# Reading an antibody interface with pH 6 antigen

The target is pH 6 antigen of Yersinia pestis, the plague bacterium. Its site combines aromatic side chains on strands with neighbouring glycine-containing loops, and the binder is an antibody Fv. All structures and binding effects here are model predictions, so experiments might show something different.

Target sequence: STVINSKDVSGEVTVKQGNTFHVDFAPNTGEIFAGKQPGDVTMFTLTMGDTAPHGGWRLIPTGDSKGGYMISADGDYVGLYSYMMSWVGIDNNWYINDDSPKDIKDHLYVKAGTVLKPTTYKFTGRVEEYVF

Starting design: VH: QVELVQSGAEVKKPGESLKISCKGSGYTFTSYDLGWVRQAPGKGLEWMGIIHPGLSLIRYSPSFQGQVTISADKSISTAYLQWSSLKASDTAMYYCARVLLRPGGLAFDYWGQGTLVTVSS VL: DIALTQPASVSGSPGQSITISCTGTSSDKGRILSVSWYQQHPGKAPKLMIYEVSERPSGVSNRFSGSKSGNTASLTISGLQAEDEADYYCSSKDVRLNIVVFGGGTKLTVL

Folding the sequences together gives this model.
Amino acid sequence: STVINSKDVSGEVTVKQGNTFHVDFAPNTGEIFAGKQPGDVTMFTLTMGDTAPHGGWRLIPTGDSKGGYMISADGDYVGLYSYMMSWVGIDNNWYINDDSPKDIKDHLYVKAGTVLKPTTYKFTGRVEEYVF
Amino acid sequence: QVELVQSGAEVKKPGESLKISCKGSGYTFTSYDLGWVRQAPGKGLEWMGIIHPGLSLIRYSPSFQGQVTISADKSISTAYLQWSSLKASDTAMYYCARVLLRPGGLAFDYWGQGTLVTVSS
Amino acid sequence: DIALTQPASVSGSPGQSITISCTGTSSDKGRILSVSWYQQHPGKAPKLMIYEVSERPSGVSNRFSGSKSGNTASLTISGLQAEDEADYYCSSKDVRLNIVVFGGGTKLTVL
């Protein structure tokens, strides 16, 4: 064979000490405009992780968010979905069985076609880490 | 491809016990809630309760709490509805139905064929 | 408790559009939040036609549509066909009490 091109490659990886139990729940910082949503739109981001042994995680909506809703200042209820977690109808929560030491990074979003008003929407809930 | 196959029709007398079954296939049985719905002859649908086999969670409608037992055997992907002492008023069609994985209400996306239970003296 | 009220019967001719209503009580702050609709032919199990007010499962004709205004959800069937003759049930969940409620059912007759 004849070499016609070549390029040297190299790289580094930094190994860090793992984190203990941690949860970050935050509103989406992108612009969200009122009206009928043309696509799926993230409302909140959720990051949760633990390098210690565990079996899974659940997000439990509380108060007016029971049932998986965010609530507008005007009292309107808007349903949320999760990319990473599954909904449990019996207990009104999301869950994921995952024993990995890596963080789970999830989004709570509204589906395309959802009508949003120019107002504040609130979600309240509790994250639980569990073992089997 | 998702399928819920229920046990066959039953003819019983008042006071007898009964356990009917619902076997799920074509999906991960332990990942979905499964509900039981009653329909008395010529009447509408009534929600009886719900089970999450993977999490071993059970909830009954207030109308049926203490009247029936809901259970599952996840090793064979089967849920059960059980009476210790049947009454004539238990005569009905009984459906199992899978719950769609989404928040808010409970929508039943796949239904078993039904088990007719007849209780007569 | 939430209660869901449906008309006992509705009728229409082939090709017409009809609407079936489902009205909730005020116990859910004057609004029903999530509604599903089921079609049931005689002797058959119910079939999910609409969930989350207006969503159609895969395989359900776009002749079926759902909407909600205040405490009333509606199922609309356009281009009515003979096979649409069935009983229709709405359902919602009382999220406070965590119970599922079905409406009383509506018999649709296609003339």

HC and LC mark the binder's heavy and light chains, and residues with neither label belong to the target. Numbering is sequential along each chain.

## Around the target's Val88 to Asn92 stretch

Problem: LC Val95, in CDR-L3, only grazes Lys66 and Gly67. How does LC Val95Glu change predicted affinity?

Solution: It probably leaves it unchanged, so the starting design remains the current lead. The glutamate hydrogen-bonds to Asn92, but the cost of taking a charge out of water may cancel that gain.

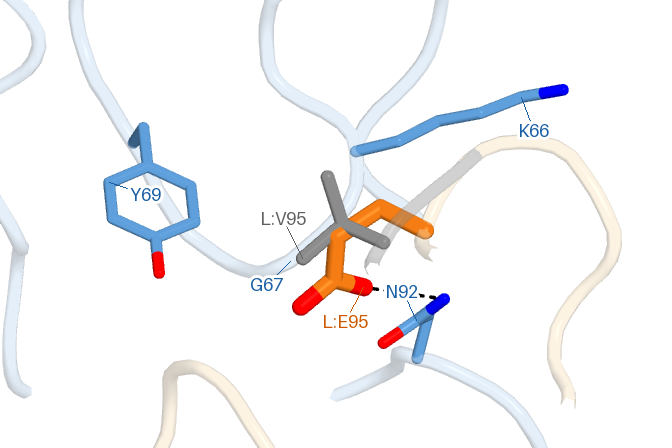
LC Val95Glu beside Lys66, Gly67 and Asn92, with the old side chain gray, the new one orange and target residues blue. Throughout, dashed lines are the polar contacts of just the one model drawn; the text follows the consensus of the predictions, so the two can differ.

Problem: HC Leu55, in CDR-H2, rests against Val88 and Tyr95. Can the HC Leu55Met variant out-bind the current lead?

Solution: No, it is predicted to tie and is set aside. Its pose is uncertain, so contacts cannot explain the result.

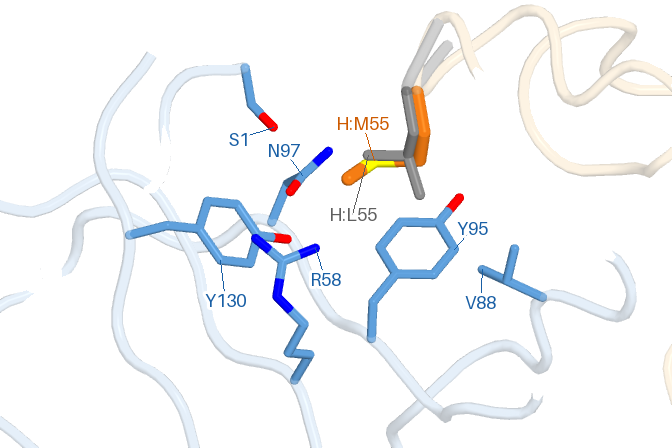
HC Leu55Met near Val88, Tyr95 and Tyr130.

Problem: LC Asn98, in CDR-L3, hydrogen-bonds to Asn92 and the Ile90 backbone. Does LC Asn98Lys lose or gain affinity?

Solution: Neither is predicted, and the asparagine stays. Lysine lies against Ile90 and forms a salt bridge with Asp91, perhaps an even trade for the lost hydrogen bonds.

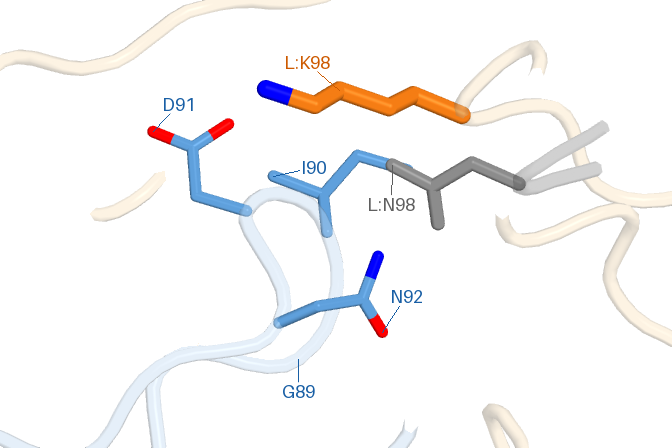
LC Asn98Lys with Ile90, Asp91 and Asn92.

Problem: HC Asp33, in CDR-H1, hydrogen-bonds to the Gly89 backbone and touches Ile90. What does HC Asp33Gln do to affinity?

Solution: It lowers predicted affinity and is dropped. No reliable pose emerges, though a neutral amide may be a poorer partner than a carboxylate for this loop's backbone.

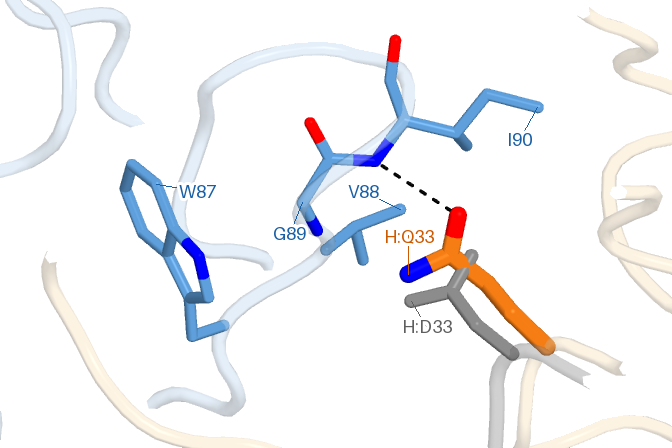
HC Asp33Gln beside Val88, Gly89 and Ile90.

## The aromatic patch and its flanks

Problem: HC Pro103, in CDR-H3, nestles among Tyr81, Trp87 and Trp94. Can HC Pro103Arg out-bind the current lead?

Solution: No, the prediction is that it probably falls short, so proline stays. The pose is unresolved, but a long, charged chain may fit these rings less well than compact proline.

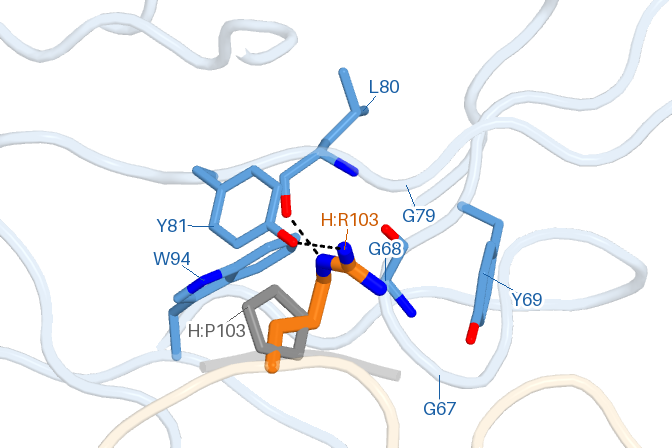
HC Pro103Arg with Tyr69, Tyr81 and Trp94.

Problem: HC Leu55 touches Val88 and Tyr95, while LC Glu52, in CDR-L2, leans on Tyr81 and hydrogen-bonds to it. Does HC Leu55Ile/LC Glu52Asn lose or gain affinity?

Solution: Computed affinity is about the same, and neither mutation is kept. Without a dependable structure, contacts offer no explanation.

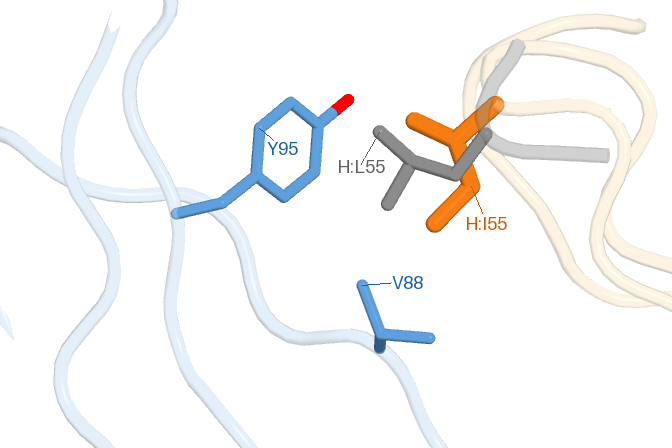
HC Leu55Ile beside Val88 and Tyr95.

Problem: In CDR-H3, HC Leu101 skims Ser86 and Trp87, and HC Leu106 sits on Gly89. How does HC Leu101Lys/HC Leu106Met change affinity?

Solution: It raises predicted affinity, and this variant becomes the current lead. Both new residues keep their predecessors' contacts, while LC Val95 settles against Lys66 and HC Leu55 leaves Tyr95. These shifts do not clearly explain the gain, and neither mutation can be credited alone.

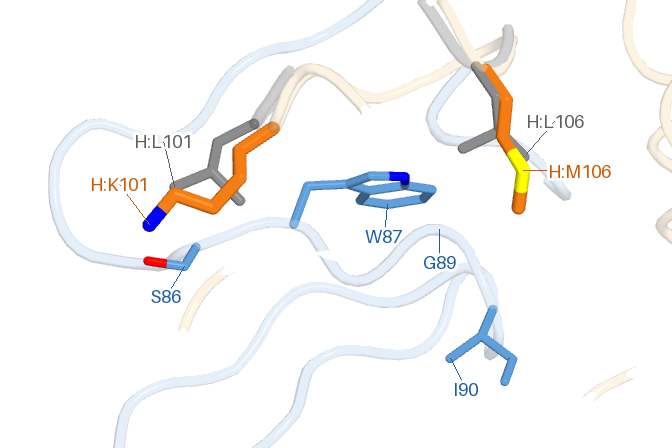
HC Leu101Lys/HC Leu106Met with Ser86, Trp87, Gly89 and Ile90.

## The backbone of Gly89 and Ile90

Problem: LC Lys93, in CDR-L3, hydrogen-bonds to Asn92 and the Gly89 backbone. Can LC Lys93Tyr bind more tightly than the current lead?

Solution: No, it ties in the model, and lysine stays. Tyrosine keeps only the Asn92 bond, and LC Asn98 loses its bond to the Ile90 backbone. New links elsewhere may compensate, including a salt bridge from HC Arg59 to Asp91 and a hydrogen bond from LC Arg31 to the Gly75 backbone.

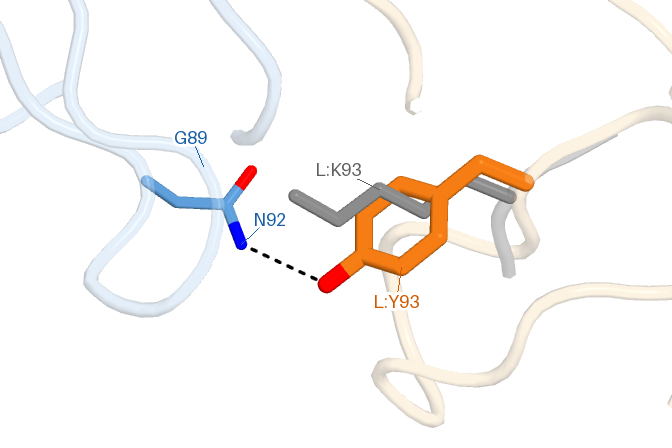
LC Lys93Tyr beside Gly89 and Asn92.

Problem: In the current lead, HC Asp33 touches Ile90 and hydrogen-bonds to the backbone of both Gly89 and Ile90. Does HC Asp33Glu lose or gain affinity?

Solution: It gains predicted affinity and joins the current lead. Glutamate keeps those bonds while lying along Val88, Gly89 and Ile90, and HC Leu55 regains Tyr95. Since the similarly sized glutamine fares worse, extra reach seems to help only with the charge retained.

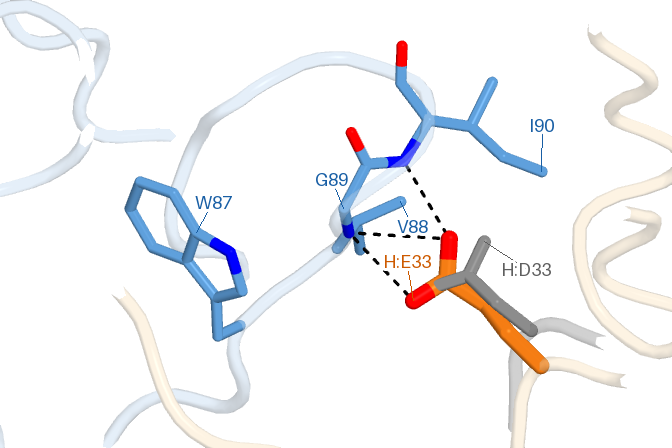
HC Asp33Glu with Val88, Gly89 and Ile90.

## The tyrosines and the Asn92 edge

Problem: LC Leu33, in CDR-L1, lies against Tyr69 and Tyr77. How does LC Leu33Gly change affinity?

Solution: Predicted affinity falls sharply, so leucine stays. Glycine scarcely reaches Tyr69 and loses Tyr77, while HC Glu33 and HC His52 also lose some packing. The tyrosine pair likely needs a nonpolar side chain to cover it.

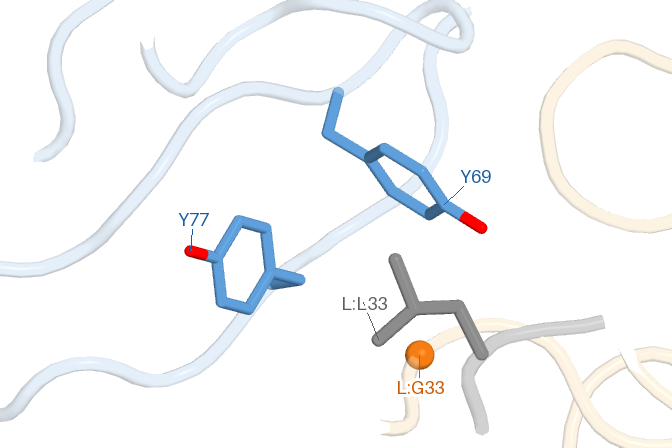
LC Leu33Gly beside Tyr69 and Tyr77.

Problem: HC Arg102, in CDR-H3, rests on Tyr81, close to the like charge of Lys111. Can HC Arg102Phe out-bind the current lead?

Solution: No, it is predicted to fall short and is discarded. Its backbone hydrogen-bonds to Trp87, but neither it nor LC Glu52 now packs against Tyr81. That loss may outweigh any relief from charge repulsion.

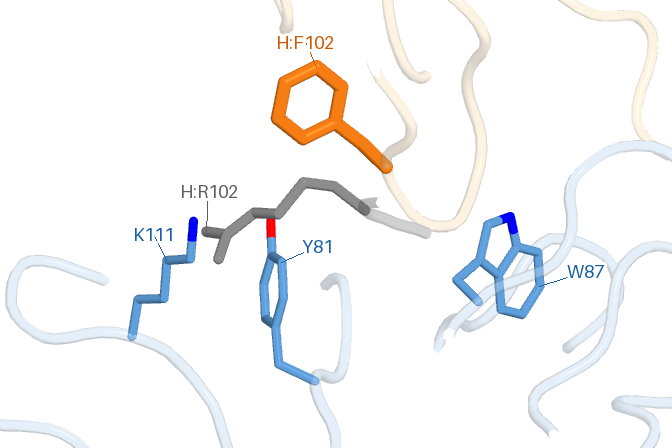
HC Arg102Phe with Tyr81, Trp87 and Lys111.

Problem: LC Asn98 currently hydrogen-bonds to the Ile90 backbone. Does LC Asn98Leu lose or gain affinity?

Solution: It loses modelled affinity, so asparagine remains. Leucine touches Asn92, but its side chain cannot hydrogen-bond, and HC Arg59 slips off Ile90. Unlike lysine earlier, it offers no salt bridge in exchange, which may explain the difference.

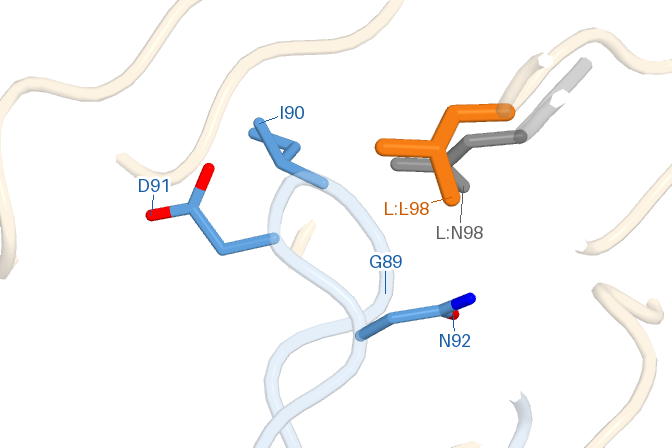
LC Asn98Leu near Ile90, Asp91 and Asn92.

## Between the tryptophans and the Gly67 loop

Problem: HC Pro103 still sits among Tyr81, Trp87 and Trp94. What does HC Pro103Trp do to affinity?

Solution: It greatly lowers predicted affinity and is not kept. Tryptophan retains those partners, adds Tyr69, Gly79 and Leu80, and hydrogen-bonds to Tyr81 and the Leu80 backbone. However, HC Gly104 loses its backbone bond to Gly67, and HC Glu33 its packing against Gly89. Extra contacts apparently cannot replace the loop shape that proline supports.

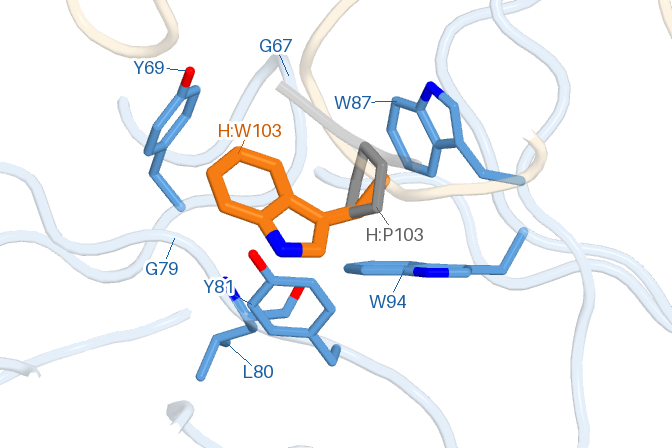
HC Pro103Trp with Leu80, Tyr81, Trp87 and Trp94.

Problem: LC Val95 now rests against Lys66 and Gly67. Can LC Val95Gln out-bind the current lead?

Solution: Yes, it is predicted to, and the mutation is carried forward. Glutamine stays against Lys66 and hydrogen-bonds to both Asn92 and the Gly67 backbone. Its amide can donate hydrogen bonds as well as accept them, which may explain its edge over glutamate, although that variant comes from an earlier lead.

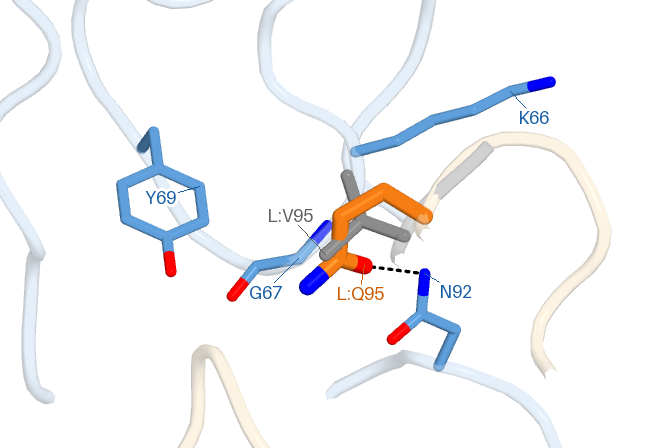
LC Val95Gln beside Lys66, Gly67 and Asn92.

Problem: HC Pro103Gly removes the ring that meets Tyr81, Trp87 and Trp94. Does this variant lose or gain affinity?

Solution: It loses a great deal of predicted affinity, and proline is retained. Glycine merely brushes Gly67 and Trp87, and HC Arg102 leaves Tyr81. Uncovered aromatic rings and a floppier loop are plausible causes.

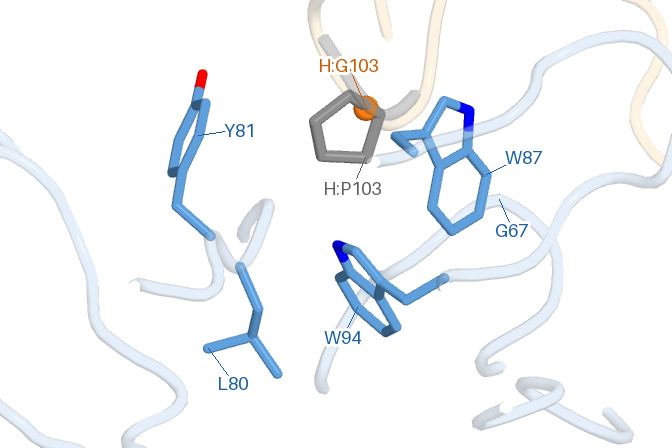
HC Pro103Gly with Gly67, Tyr81, Trp87 and Trp94.

Problem: Next to HC Pro103 and its aromatic partners, HC Gly104 forms a backbone-to-backbone hydrogen bond with Gly67. How does HC Pro103Ala/HC Gly104Leu change affinity?

Solution: It lowers computed affinity, so the current lead stands. Alanine hardly reaches Trp87, while leucine spreads over Gly68, Tyr69, Gly79, Tyr81 and Trp87 without the Gly67 bond. Leucine may partly replace proline's packing, but the two effects cannot be separated.

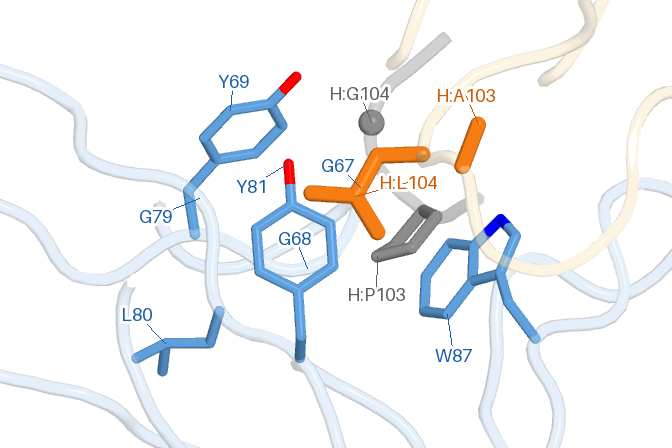
HC Pro103Ala/HC Gly104Leu near Gly67, Tyr69, Tyr81 and Trp87.

## The whole interface

The best design carries HC Asp33Glu/HC Leu101Lys/HC Leu106Met/LC Val95Gln. It is predicted to bind far better than the start, with moderate confidence in the modelled interface.

Final design: VH: QVELVQSGAEVKKPGESLKISCKGSGYTFTSYELGWVRQAPGKGLEWMGIIHPGLSLIRYSPSFQGQVTISADKSISTAYLQWSSLKASDTAMYYCARVLKRPGGMAFDYWGQGTLVTVSS VL: DIALTQPASVSGSPGQSITISCTGTSSDKGRILSVSWYQQHPGKAPKLMIYEVSERPSGVSNRFSGSKSGNTASLTISGLQAEDEADYYCSSKDQRLNIVVFGGGTKLTVL

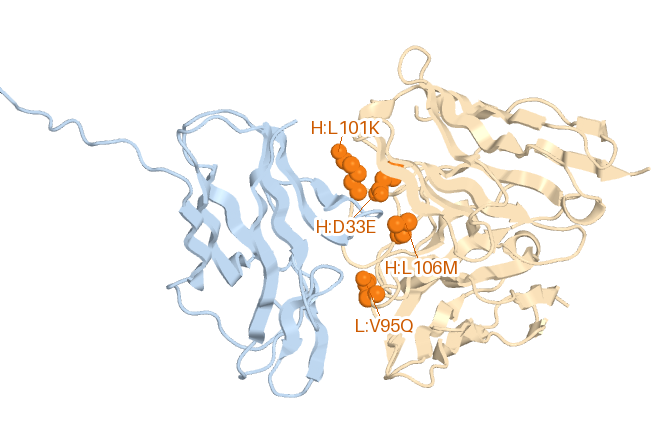
The final complex, with the target pale blue, the binder pale orange and side chains that differ from the start as orange spheres.

The predictions favor polar partners for the target's loop backbones. Glutamate at HC 33 holds Gly89 and Ile90, supported by LC Lys93 and LC Asn98, while glutamine at LC 95 bridges Gly67 and Asn92. HC Lys101 and HC Met106 have support only as a pair.

For the aromatic surfaces, they favor nonpolar side chains of fitting size: proline at HC 103 against Tyr81, Trp87 and Trp94, and leucine at LC 33 over Tyr69 and Tyr77. On either side of the proline, HC Arg102 covers Tyr81 and HC Gly104 bonds to Gly67.

They disfavor enlarging or shrinking that proline, stripping the side chain from LC 33, neutralizing HC 33, and placing hydrophobic residues at HC 102 or LC 98. Added contacts appear to help most when the existing backbone hydrogen bonds survive.